Scientist: The target is a DUF1573 domain-containing protein from an uncultured Alistipes species, possibly just one domain of it. Its sequence is: MKILPIVLLAVLTACGSRTEKAGVPEEAAAGGRIVAMSDSVRSDTVDLGTIRPGEIIRRDLRLHNGYGVPMVILSVTTSCGCTSVEFDRKPIPAGEDAAFSFRFDSRGFTGYQLKKITLKTSASAEPYALMVTGEIVE

The binder is a nanobody, and its starting sequence is: QVQLQESGGGLVQPGGSLRLSCAASGSTFPFGLMGWYRQAPGKQRELVAAIDIDGGAYYADSVKGRFTISRDNAKNTVYLQMNSLKPEDTAVYYCTAVSLEEPEMYWGQGTQVTVSS

Predicted structure:
């Protein structure tokens, strides 16, 4: 098994880990949902389901580069400071996947939530959007 | 005070179409996001479609290719064109709007859509 360390520094925390863990098969084995990205697929939705108040929800995704060229995630914008993200700044080869994670902090919120995570990439002038929804139930 | 008013629900046969409308009043600015959720009996309310202020549209997988969301910012109104309706689309459809600066969601009272022979 080839172990390719994807341990890229991140200005954000998080380390796609070390020596021991890296490479595309490790990302696939993490069980993350695949998020297809291309000129024809510019958004996806993530439903967090039911959230208890105060719970911090983490979701681990795999961004699939369907643009046909290497893709760099240039920036990520969130609609709320309650959402934080972790991602790799190294180029993602065409046809390959990369880990992407976000955390939603539910403290101070109630009821239904709809948040937008916007990714700007080197592969398209058009941004990619993840729509995140869930319900905080007392 | 923001109020959302839905219209256009009803009973339709499988394969039919409906167009839902939702007008927001009580706000002088367009919302950052407007959209539709639905809740079928015994299920959780789920996001169906959303549209941002620039017209970027987002859909749940179960409705892609069949439903089209649009908005008229001047009227603070969002629309859902529902084509090729299936019995599984039977639900109460709720309009929602999200302000640009605060993550507060506003809701309509819901409109029933029933797809049945």

Where does it sit?

Colleague: Mostly against strands, around target S43 to T45, Y112 to K116, M131 and T133. Both its CDR loops and its framework take part. Numbering is sequential along each chain, with no antibody scheme. Every structure and binding verdict here comes from computation, not experiment. Each candidate is compared with the reference, the best design so far.

Scientist: Take A50I. This binder alanine in CDR2 just grazes target L114 and M131.

Colleague: It is a poorer predicted binder, with no reliable placement on the target. There may be too little room for a branched side chain. The starting design remains the reference.

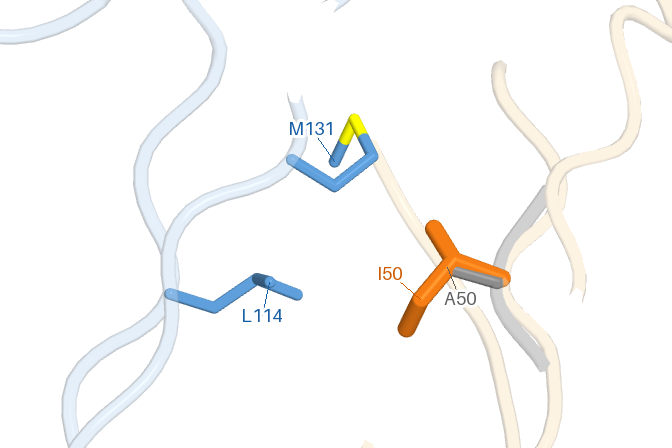
Binder edit A50I near target L114 and M131, with the old side chain gray, the new one orange and target residues blue. In every panel, a dashed line is a polar contact in that particular model; the text counts only contacts that most of the models share.

Scientist: What about Y59G, in CDR2? The tyrosine only brushes target T45.

Colleague: That is superior by the score and becomes the reference. Glycine makes no lasting contact, so the contacts don't explain the gain. Extra backbone freedom might help its neighbours settle.

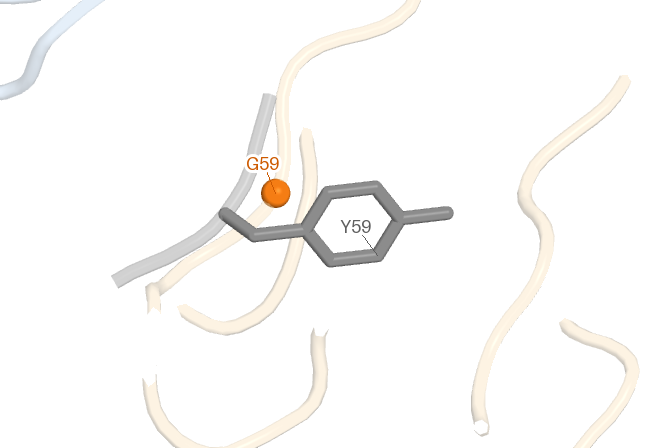
Binder edit Y59G, with no target residue close enough to draw.

Scientist: And A50F, Y58T and P103Y together? A50 grazes target L114 and M131, Y58 in CDR2 lies against S43, K116, A129 and M131, and P103 in CDR3 rests on F109.

Colleague: A large predicted loss, so the reference stands. The nanobody docks differently, with F50 against target V69 and S122, T58 against V69, and Y103 against R89. The original fit seems disrupted, but no single edit can be blamed.

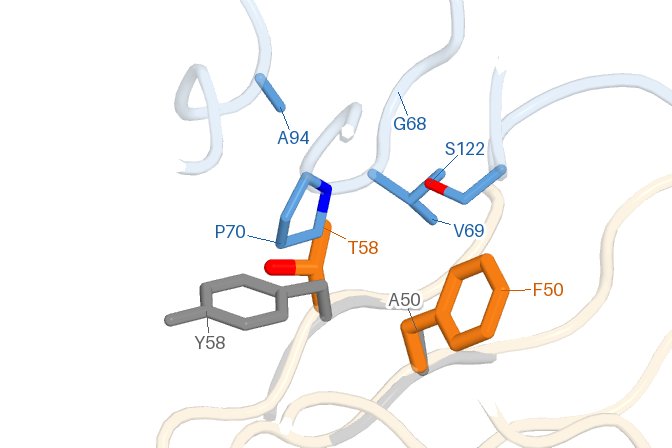
Edits Y58T and A50F with target G68, V69, P70, A94 and S122, the old binder overlaid on the new pose.

Scientist: How does Y58H fare? It replaces the tyrosine lying against target S43, K116, A129 and M131.

Colleague: It comes out far behind in the prediction and is dropped. No dependable pose emerges. In this background, the smaller, more polar ring may not replace tyrosine's broad packing.

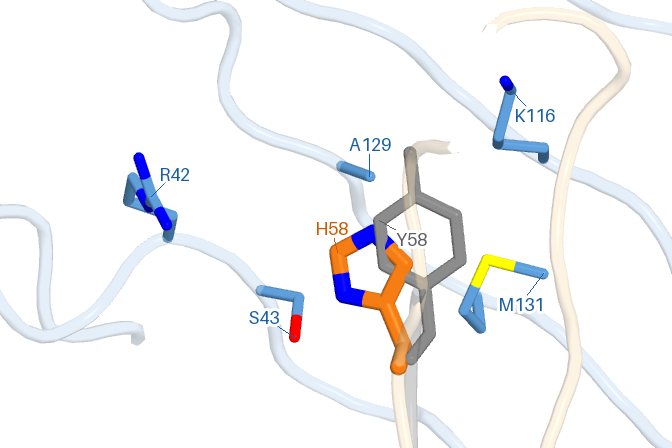
Y58H overlaid on the earlier pose, with target R42, S43, K116, A129 and M131.

Scientist: Consider V98W, P103E and M105N, all in CDR3. V98 lightly touches target L114, P103 rests on F109, and M105 lies along Y112, Q113 and L114.

Colleague: The candidate is inferior by the score and isn't kept. W98 hydrogen-bonds to the target's S79 backbone and contacts C80, F109 and K115. N105 hydrogen-bonds to K115 and the L114 backbone, while E103 only skims F109. Binder Y37 also gains packing with L114, and W107 a bond to the Y112 backbone. Perhaps these don't repay the loss of methionine's packing, since polar groups must shed water to pair up, but the edits aren't separable.

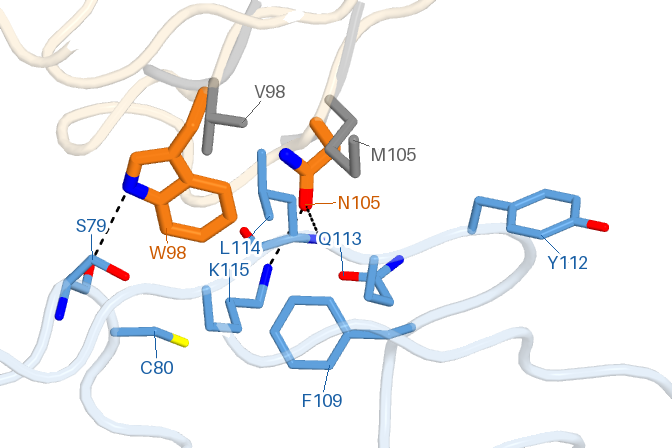
M105N and V98W with target S79, C80, F109 and Y112 to K115.

Scientist: What of A50L, Y58L and M105V? The alanine grazes target L114 and M131, the tyrosine covers S43, K116, A129 and M131, and the methionine follows Y112 to L114.

Colleague: They are predicted to destabilize the complex greatly, leaving its arrangement uncertain and the reference unchanged. All the replacements are hydrophobic, which suggests that greasiness without the matching shape is not enough.

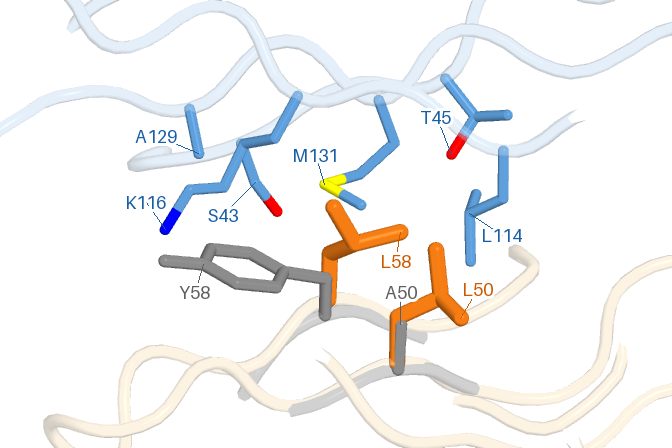
Y58L and A50L overlaid on the earlier pose, with target S43, T45, L114, K116, A129 and M131.

Scientist: And Y58N, at that tyrosine against target S43, K116, A129 and M131?

Colleague: A much poorer predicted binder, also set aside. Asparagine holds no stable contact, the pose shifts, and binder L47 loses target L114. A short amide probably cannot span the surface the ring covers.

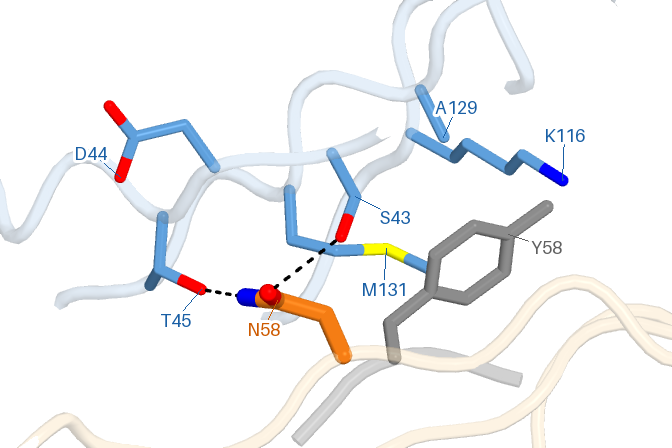
Y58N with target S43, D44, T45, K116, A129 and M131.

Scientist: What does G32F do? This CDR1 glycine has no regular contact with the target.

Colleague: It gives a predicted gain and becomes the reference, joining Y59G. The phenylalanine rests against target S79, probably adding buried surface where glycine offers no side chain.

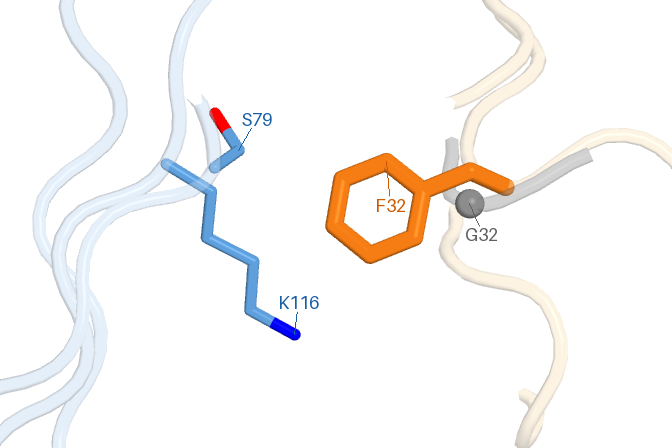
G32F with target S79 and K116.

Scientist: Take A57T, Y58H and P103T. A57 in CDR2 brushes target S43, and P103 rests on F109. Y58 keeps its packing and, in this reference, also hydrogen-bonds to K116.

Colleague: That is far inferior by the score and goes no further. The nanobody adopts another pose, with H58 against target V69 and P70, T103 against L74, and T57 without a settled partner. Losing the tyrosine is a plausible cause, though this candidate doesn't isolate it.

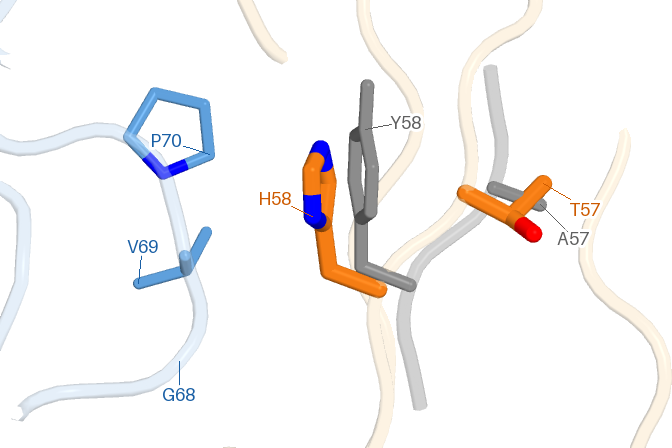
Y58H and A57T with target G68, V69 and P70, the old binder overlaid on the new pose.

Scientist: What about P103T alone, replacing the proline on target F109?

Colleague: It is about level in the prediction, so the reference stays. Threonine makes no persistent contact, but neighbouring binder E102 now touches and hydrogen-bonds to target S79, and its backbone bonds to K115. Those contacts may offset the one lost.

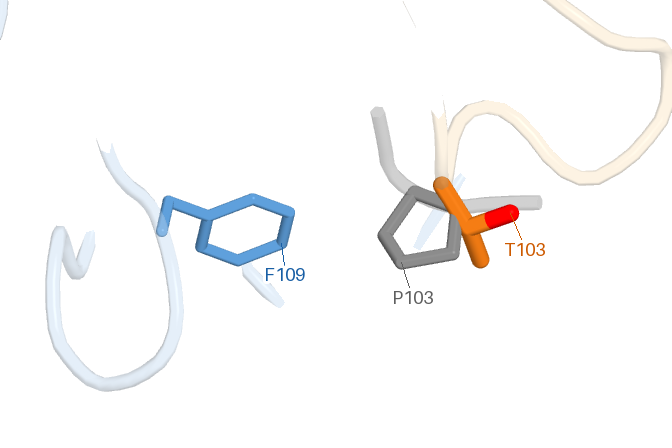
P103T with target F109.

Scientist: And Y58H alone, now with F32 present? The tyrosine contacts target S43, A129 and M131 and bonds to K116.

Colleague: A large predicted loss, and it isn't kept. H58 again lands on target V69 and P70 in a different pose. Histidine by itself apparently cannot hold the nanobody at the original site.

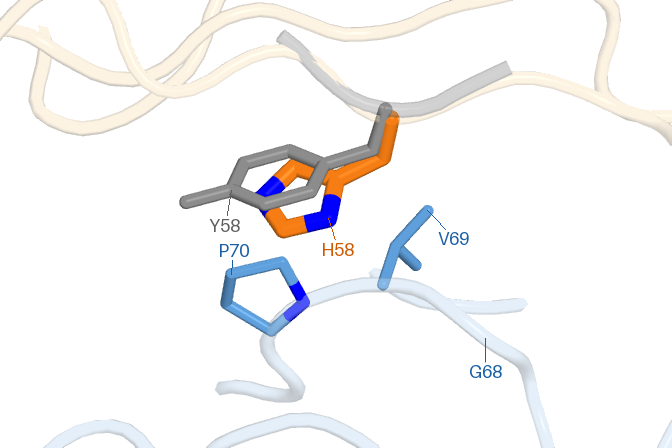
Y58H with target G68, V69 and P70, the old binder overlaid on the new pose.

Scientist: Consider Y58H, E102R and P103T. Y58 has those same contacts, E102 in CDR3 has no consistent partner, and P103 rests on target F109.

Colleague: This candidate comes out far ahead in the prediction, and all three edits enter the reference. H58 hydrogen-bonds to target S43 and T45 and lies against them, D44 and M131. R102 rests on S79, while T103 holds no contact. Since Y58H with A57T and P103T fares badly, E102R looks like the enabling edit, although it is never seen alone. Arginine's long side chain may steady a pose in which histidine can reach those hydroxyl-bearing residues.

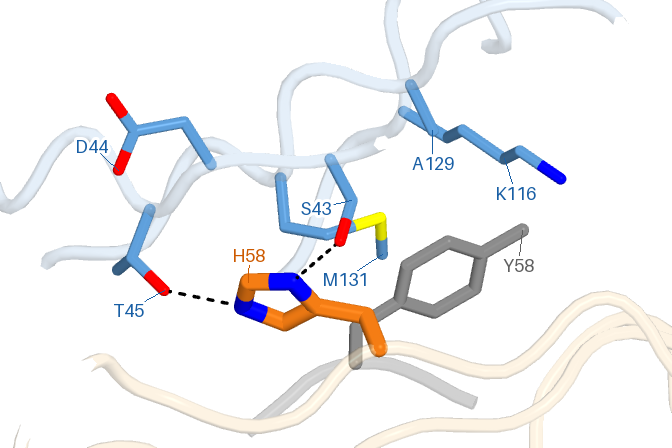
Y58H with target S43, D44, T45, K116, A129 and M131.

Scientist: What about P30S, A57T and H58Y? P30 in CDR1 has no lasting contact, A57 brushes target S43, and H58 bonds to S43 and T45.

Colleague: A poorer predicted binder, so the reference holds. S30 stays free and T57 only brushes S43. Y58 contacts target S43, A129 and M131 and bonds to K116, and the pose shifts. Binder Q44, R45 and V98 gain contacts with target E135, Y112 and L114 respectively, but F32 loses S79, and L33 loses L114 and M131. Histidine may suit this background better, though the other edits could contribute.

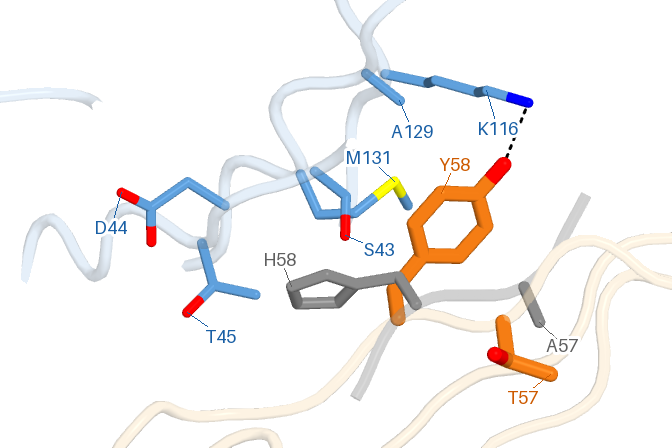
H58Y and A57T with target S43, D44, T45, K116, A129 and M131.

Scientist: How does L33S fare? This CDR1 leucine sits against target L114 and M131.

Colleague: It is predicted to destabilize the complex severely and is discarded. The docking becomes uncertain, probably because small, polar serine leaves that hydrophobic patch uncovered.

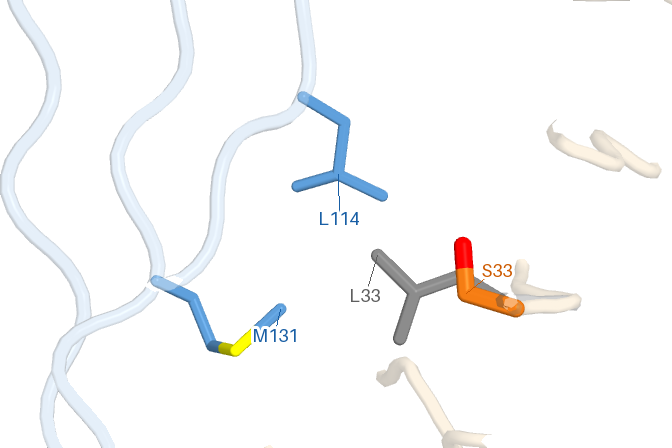
L33S overlaid on the earlier pose, with target L114 and M131.

Scientist: And L33F, at the same leucine against target L114 and M131?

Colleague: It is far inferior by the score, again with no trustworthy pose, so leucine stays. Phenylalanine is hydrophobic but larger and more rigid. Together with serine, it suggests that this spot needs leucine's size and shape.

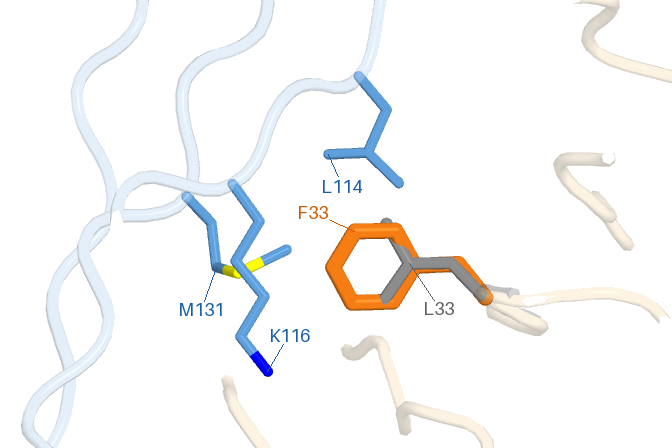
L33F overlaid on the earlier pose, with target L114, K116 and M131.

Scientist: Take F32I, H58G and R102F. F32 now contacts target S79 and K116, H58 covers S43 to T45 and M131, and R102 rests on S79.

Colleague: A large predicted loss, with no convincing placement, and the reference is unchanged. Glycine cannot make histidine's side-chain hydrogen bonds, and the residues meeting S79 change too, so each edit could be responsible.

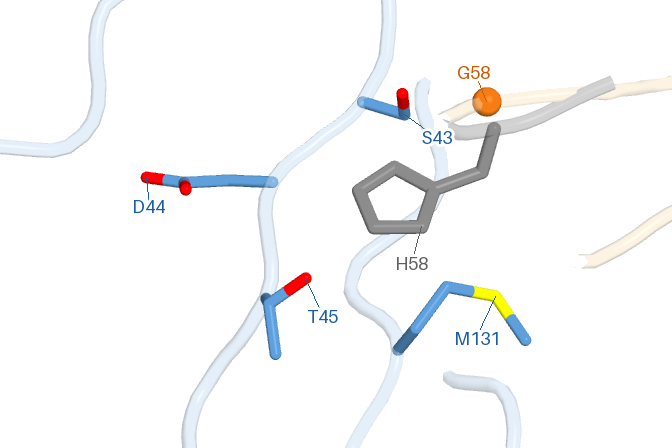
H58G overlaid on the earlier pose, with target S43, D44, T45 and M131.

Scientist: What does R102N do, replacing the arginine on target S79?

Colleague: It comes out far behind in the prediction and isn't kept. Asparagine finds no stable partner, the pose shifts, and binder K64 loses its hydrogen bond to the target's S43 backbone. Arginine's length or charge seems to support the wider arrangement.

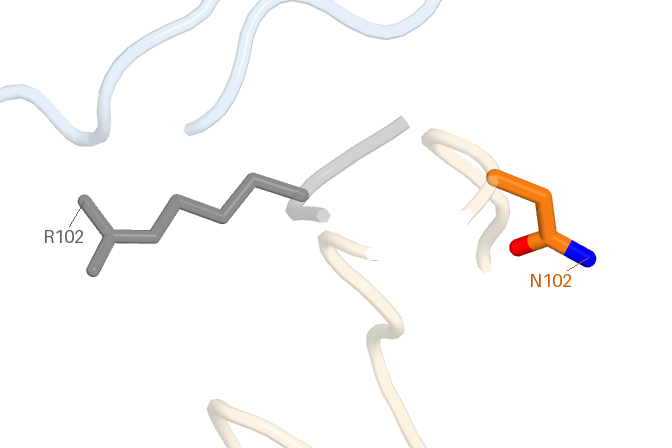
R102N with the old binder overlaid on the new pose and no target residue close enough to draw.

Scientist: Which design is best overall?

Colleague: The one carrying G32F, Y58H, Y59G, E102R and P103T. It is a far better predicted binder than the start, with a confidently modelled interface. Its sequence is: QVQLQESGGGLVQPGGSLRLSCAASGSTFPFFLMGWYRQAPGKQRELVAAIDIDGGAHGADSVKGRFTISRDNAKNTVYLQMNSLKPEDTAVYYCTAVSLERTEMYWGQGTQVTVSS

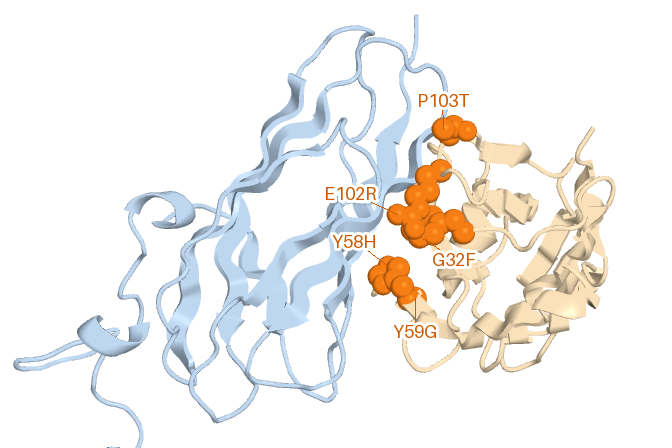
The final complex, with the target pale blue, the binder pale orange and side chains that differ from the start as orange spheres.

Scientist: So what does this target want from a binder?

Colleague: The predictions favor leucine at binder position 33, against target L114 and M131, and phenylalanine at 32, against S79 and K116. They favor histidine at 58, bonding to target S43 and T45, but only in the background with R102 and T103; in the earlier backgrounds tyrosine does better. Arginine suits 102, beside S79, and glycine suits 59, while 103 tolerates proline or threonine.

Around these, binder M105 lies along target Y112 to L114, R45 and W107 meet Y112, and L47 meets L114. Binder D52 forms a salt bridge with K116, while Y37, Q44 and K64 hydrogen-bond to T133, T50 and the S43 backbone. None of these is probed alone, nor is the possible repulsion between binder D61 and target D44.

The predictions argue against enlarging A50, swapping L33 for a small polar or bulky aromatic residue, removing the ring at 58, or shortening R102 to asparagine. Above all, they favor judging edits in combination, because the same histidine can accompany a large predicted loss or a large predicted gain.